# Substitutions in an antibody Fv against Maribacter thioredoxin

The target was thioredoxin from Maribacter: MKKSFKKNIGSDIPSLVHFYANWCTPCKLMTPILEQIEEEMGESLNVVEIDVEAKKKLARRYKIKSLPTLLIFKNGEPLWRQSGMIQKDDIKKAIIEFT

The starting binder was an antibody Fv: VH: QVQLQESGPGLVKPSETLSLTCTVSGGSISSSDYFWGWIRQPPGKGLEWIGSIYVGAGTLYNPSLKSRVTISVDTSKNQFSLKMNSMTAADTAVYYCARLVLVESSSGSGRLSLAIDYWGQGTLVTVSS VL: QSALTQPPSVSGAPGQRVAISCTGSSANIGAGNNVHWYQQLPRTAPKLLIYGNSKRPSGVPDRFSGSQSGTSASLVITGLQPEDEADYFCQSLDSDGVSPVFGTGTKVTVL

Here is the predicted structure of the unmutated complex.
Amino acid sequence: MKKSFKKNIGSDIPSLVHFYANWCTPCKLMTPILEQIEEEMGESLNVVEIDVEAKKKLARRYKIKSLPTLLIFKNGEPLWRQSGMIQKDDIKKAIIEFT
Amino acid sequence: QVQLQESGPGLVKPSETLSLTCTVSGGSISSSDYFWGWIRQPPGKGLEWIGSIYVGAGTLYNPSLKSRVTISVDTSKNQFSLKMNSMTAADTAVYYCARLVLVESSSGSGRLSLAIDYWGQGTLVTVSS
Amino acid sequence: QSALTQPPSVSGAPGQRVAISCTGSSANIGAGNNVHWYQQLPRTAPKLLIYGNSKRPSGVPDRFSGSQSGTSASLVITGLQPEDEADYFCQSLDSDGVSPVFGTGTKVTVL
């Protein structure tokens, strides 16, 4: 898992990273959306879920101040950021911009 | 007991902007348990979800309305609001504000849903010259 | 976005049983999205009647019951009473997992 995050964000394939917590009610809506996107895009996308309570240093590094927060990485660079809920089609549009 | 009350104009001219406010009493709109939303019903017709907000985590909108709808909150007044631009006769409806609650699957399937556990009384908005 | 389909009307005499279907697709109800039901008495706001397919909020009589199977759900009213004359709407989430989607509505007439 730790190697998985570093390896995934360094990939030439986009990585969609969801920062969440178990106490975050709107985060619960995001998880099934991300599963649908992962199924639809297959090997064209990495999806990574980060529990901010388990990974506090990582959350601070990327300045996660509210939940849910989504980031898109490619080649180690954070290219896109969304704080708050976002609908499936808008996530897909963002991914396509960096594919 | 939570109560929701819509307020705003009952008559809007074509092309103008509708502005409605929902005042919540008996509970906080900042509660971590609830979403807050707007639903409309044309006279004699069915129900259409407009959008929902979770305080501190943004909004979700009906894709067919998204380009002309904004939902916002005023936590100091315990209110949330709807703005809908470019009104037409097709937008004539009763507008309801609503509290939505997340319902988790009891079977452990991981599937979720949103139910509306409280509705406002509704306000008729007529779009006419 | 697909609406959930309901019969436009059903009717019954007092004391009888009526059933209202709510038909979705493999992408919503068939994917496991729970179904909720609302009762709308004449000239009033809707009220939550059934949630989570089959659960009743406090104050809803047990003559109202709900069920789900496959891509469909059903609301059953037993012991039909004059005050049950209303419009009934089902609701689930759309295939996007976040957007509420309503059924087309059913008018129940008590004869």

HC and LC mark the binder's heavy and light chains, each numbered sequentially. All structures, and all judgments of how binding changed, were computed rather than measured.

The site combined a helical stretch of the target, from Thr25 to Gln36, with loops around Leu67 and Met85 and the start of another helix. Initially, HC Phe35 lay against target Thr25, Pro26, Leu29 and Met85, while HC Leu102, Leu112 and Leu114 together covered target Lys28 and Leu29. Salt bridges joined HC Glu104 to target Lys28 and HC Lys66 to target Asp90.

## Arginine in place of HC Gly110

The predicted change in binding with arginine at HC 110 was an increase, and this variant became the working design. Neither residue held a steady contact with the target, so the contacts did not explain the gain.

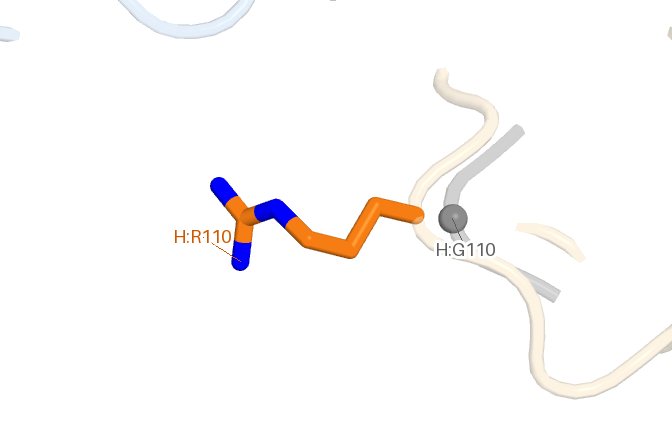
Arginine (orange) in place of HC Gly110 (gray), with no target residue (blue in the close-ups) near enough to draw. Only one of the repeated predictions is pictured each time, with dashes for its possible hydrogen bonds; the text goes by what most predictions agree on, which may be fewer bonds.

## Glutamate in place of HC Leu112

With glutamate at HC 112, predicted affinity fell far below that of the working design, and leucine stayed. Leucine had rested against target Lys28. Glutamate instead made a backbone hydrogen bond to target Thr25, and the binder shifted. An acid beside a lysine looks attractive, but much of lysine is hydrocarbon, and nonpolar cover probably mattered more here.

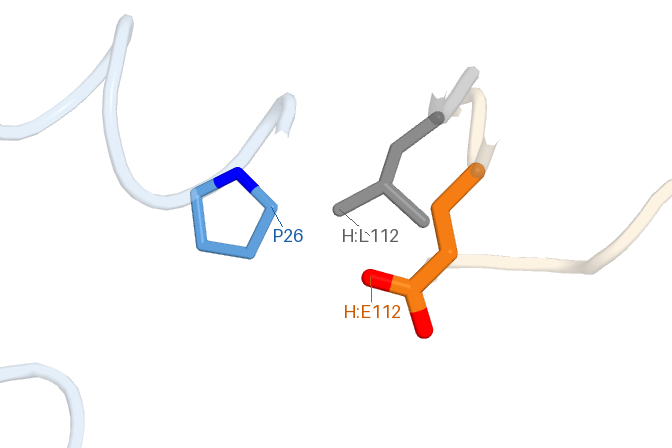
Glutamate in place of HC Leu112 near target Pro26, with the old binder laid onto the new pose.

## Tryptophan in place of HC Leu60

Tryptophan at HC 60 made the modelled complex much less stable and was dropped. Like leucine, it met target Met85 and Gln87. HC Phe35, however, lost contact with target Met85, although the HC Glu104 salt bridge, which came and went between models, returned. The large indole may have crowded the packing around the methionine.

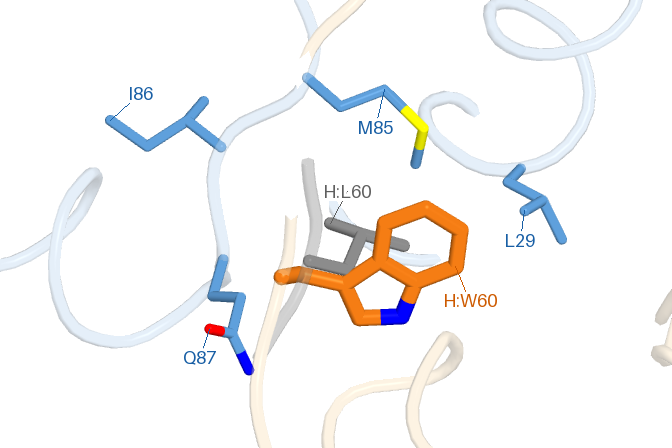
Tryptophan in place of HC Leu60, with target Leu29, Met85, Ile86 and Gln87.

## Threonine in place of HC Phe35, tyrosine in place of HC Gly58

Together, threonine at HC 35 and tyrosine at HC 58 brought a large decrease in predicted binding, and neither was kept. The variant could not be placed reliably on the target. It removed a ring spanning target helix and loop and added bulk where glycine had grazed target Met85, so either substitution could have been responsible.

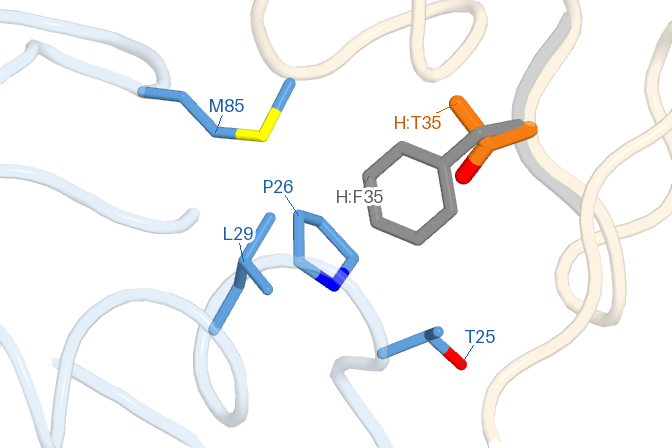
Threonine in place of HC Phe35, laid onto the earlier pose, with target Thr25, Pro26, Leu29 and Met85.

## Threonine in place of HC Leu60

Predicted affinity was roughly maintained with threonine at HC 60, and the working design kept leucine. Threonine preserved the contacts with target Met85 and Gln87, while LC Val98 reached target Gln87 and the HC Glu104 salt bridge formed. The position seemed to tolerate a smaller side chain better than a much larger one.

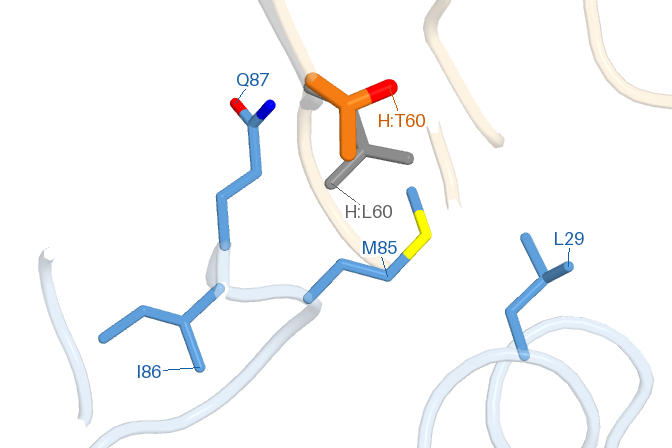
Threonine in place of HC Leu60, with target Leu29, Met85, Ile86 and Gln87.

## Isoleucine in place of HC Phe35

With isoleucine at HC 35, the complex was predicted to be far less stable, so phenylalanine remained. The ring's broad contact with target Thr25, Pro26, Leu29 and Met85 shrank to a light touch on Leu29. A new hydrogen bond from LC Ser99 to target Gln87 did not compensate. Hydrophobicity was apparently insufficient without the ring's reach and flat face.

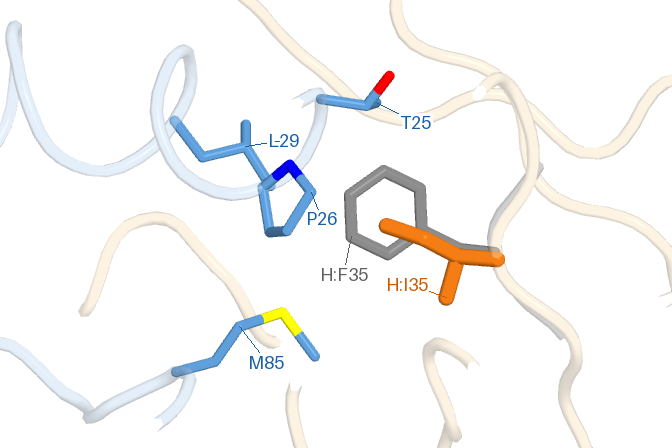
Isoleucine in place of HC Phe35, with target Thr25, Pro26, Leu29 and Met85.

## Valine in place of HC Leu112, leucine in place of LC Ser95

Predicted binding increased with valine at HC 112 and leucine at LC 95, and both joined the working design. Valine kept the contact with target Lys28 and added Leu29. LC Leu95 brushed target Pro32, Ile33 and Gln36, where serine had skimmed only Gln36, and the HC Glu104 salt bridge returned. Wider nonpolar coverage of the helix may have helped, but neither substitution could be credited alone.

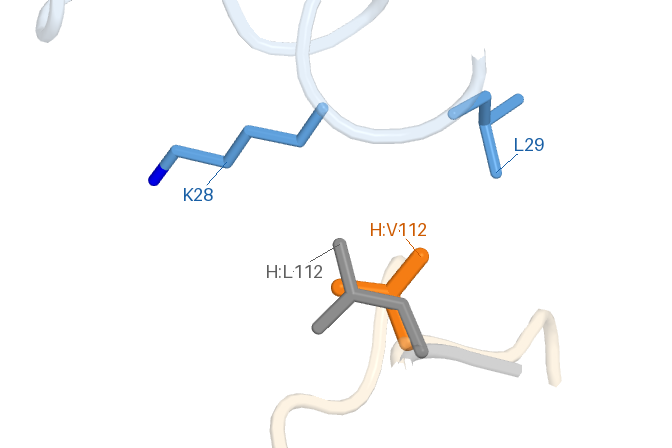
Valine in place of HC Leu112, with target Lys28 and Leu29.

## Phenylalanine in place of HC Gly58

Against the updated working design, phenylalanine at HC 58 sharply lowered computed affinity and was discarded. Glycine had hardly met target Met85, whereas the new ring lay against both Pro26 and Met85. Meanwhile HC Phe35 lost those same target residues, and HC Ala57 lost target Pro26. The added ring seemed to compete for surface that was already well used.

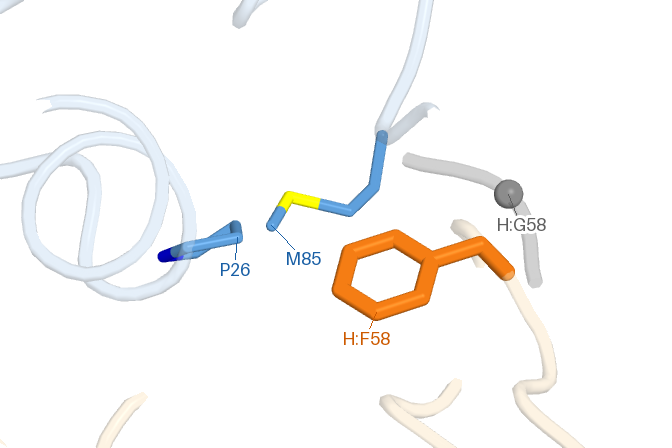
Phenylalanine in place of HC Gly58, with target Pro26 and Met85.

## Threonine in place of HC Ser32, isoleucine in place of HC Gly58

Threonine at HC 32 with isoleucine at HC 58 left the modelled complex much less stable, and the pair was set aside. Serine had made a backbone hydrogen bond to target Thr25, but no dependable pose emerged to show its fate. Crowding near target Met85 by the branched isoleucine was plausible, though unproven.

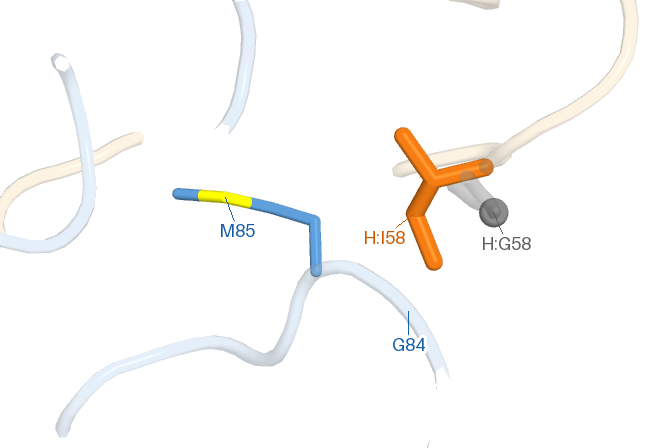
Isoleucine in place of HC Gly58, with target Gly84 and Met85.

## Leucine in place of LC Ala31

Leucine at LC 31 produced essentially no change in predicted binding and was not adopted. Neither side chain engaged the target consistently, so the extra hydrocarbon presumably had little to bury against.

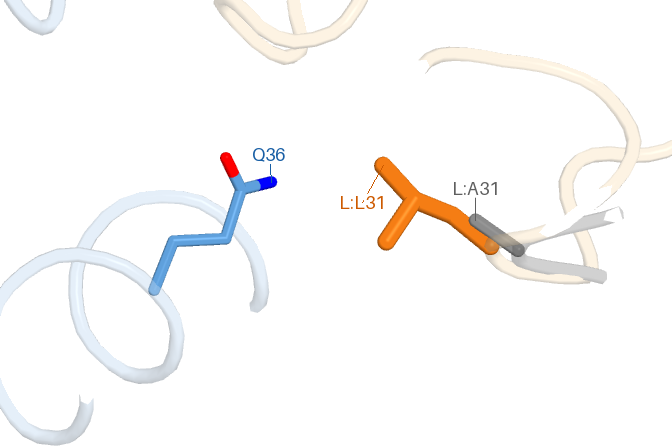
Leucine in place of LC Ala31, with target Gln36.

## Tyrosine in place of HC Gly58, aspartate in place of LC Leu93

Expected affinity dropped steeply with tyrosine at HC 58 and aspartate at LC 93, leaving the working design unchanged. The original residues had lightly touched target Met85 and Leu29, respectively, and the variant's placement was too uncertain to read contacts from. Bulk at the glycine, a charge near the target's leucine, or both might have been the cause.

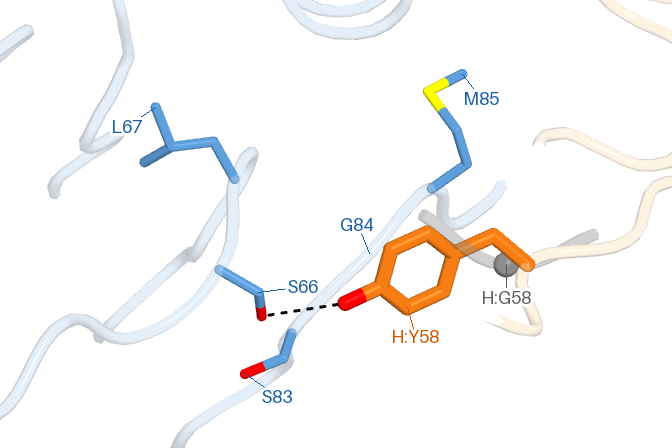
Tyrosine in place of HC Gly58, with target Ser66, Leu67, Ser83, Gly84 and Met85.

## Isoleucine in place of HC Phe35, serine in place of LC Leu95

With isoleucine at HC 35 and serine restored at LC 95, the computed complex was far less stable, and neither was retained. Isoleucine again only grazed target Leu29. Serine traded leucine's light helix contacts for a backbone hydrogen bond to target Gln36, and HC Leu60 picked up target Ile86. Since isoleucine alone had been so costly, the missing ring was the likelier cause.

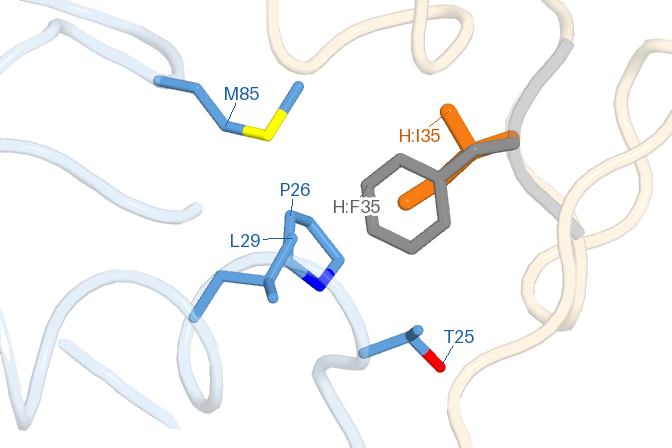
Isoleucine in place of HC Phe35, with target Thr25, Pro26, Leu29 and Met85.

## Tyrosine in place of HC Phe35, leucine in place of HC Tyr54

Tyrosine at HC 35 and leucine at HC 54 gave a large predicted loss of binding and were not carried forward. The new tyrosine held target Leu29 and Met85 but not Thr25 or Pro26. HC 54 kept target Pro26 but lost Thr25, and the HC Ser32 hydrogen bond to that threonine disappeared too. Releasing target Thr25 probably mattered, though each substitution's share was unclear.

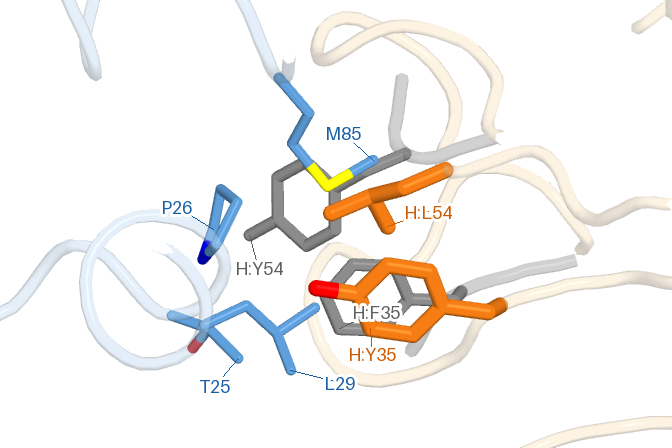
Tyrosine in place of HC Phe35 and leucine in place of HC Tyr54, with target Thr25, Pro26, Leu29 and Met85.

## Tryptophan in place of HC Phe35, lysine in place of HC Leu60

Modelled affinity with tryptophan at HC 35 and lysine at HC 60 was far below that of the working design, and both were dropped. Each original residue had contacted target Met85, and the variant had no trustworthy binding geometry. An oversized ring or a charge beside the methionine could have disturbed this patch.

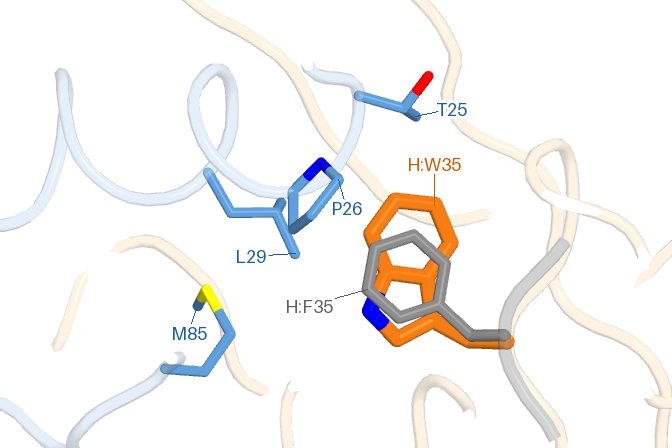
Tryptophan in place of HC Phe35, with target Thr25, Pro26, Leu29 and Met85.

## Valine in place of HC Phe35, glutamine in place of LC Leu95

Valine at HC 35 with glutamine at LC 95 greatly destabilized the predicted complex, so the working design stood. Valine sustained none of the ring's contacts. LC Gln95 and LC Asp96 each gained a backbone hydrogen bond to target Gln36, which seemingly could not offset the lost packing, although the two substitutions were not separated.

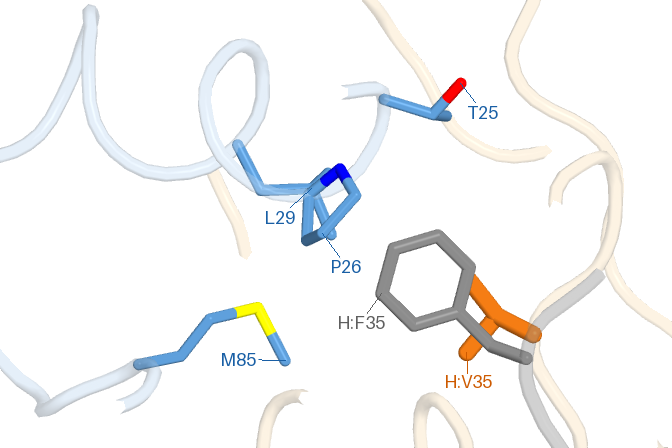
Valine in place of HC Phe35, with target Thr25, Pro26, Leu29 and Met85.

## The resulting design

The best design overall was: VH: QVQLQESGPGLVKPSETLSLTCTVSGGSISSSDYFWGWIRQPPGKGLEWIGSIYVGAGTLYNPSLKSRVTISVDTSKNQFSLKMNSMTAADTAVYYCARLVLVESSSGSRRVSLAIDYWGQGTLVTVSS VL: QSALTQPPSVSGAPGQRVAISCTGSSANIGAGNNVHWYQQLPRTAPKLLIYGNSKRPSGVPDRFSGSQSGTSASLVITGLQPEDEADYFCQSLDLDGVSPVFGTGTKVTVL

It carried HC Arg110, HC Val112 and LC Leu95 and was predicted to bind far better than the starting Fv. Its confidently modelled interface kept most of the original contacts and included a new salt bridge from LC Asp96 to target Lys88.

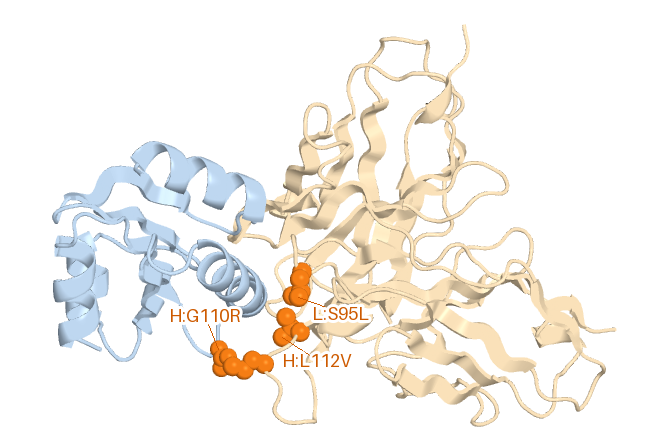
The final complex, with the target pale blue, the binder pale orange and side chains that differ from the start as orange spheres.

## What this target wants from a binder

The predictions favored phenylalanine at HC 35, spanning target Thr25, Pro26, Leu29 and Met85, with HC Tyr54 sharing the first two. They also favored aliphatic side chains over target Lys28, Leu29 and Ile33, supplied by HC 102, 112 and 114 and LC 98. Around this core, the best model had backbone hydrogen bonds from HC Ser32, Ala57 and Tyr61 to target Thr25, Met85 and Gln87, and complementary charges for target Lys28, Lys88 and Asp90.

The predicted gains came from arginine at HC 110, for no visible reason, and from valine at HC 112 paired with leucine at LC 95. HC 60 accepted leucine or threonine. The predictions argued against replacing HC Phe35, putting glutamate at HC 112, or crowding target Met85 with tryptophan at HC 60 or a bulky residue in place of HC Gly58.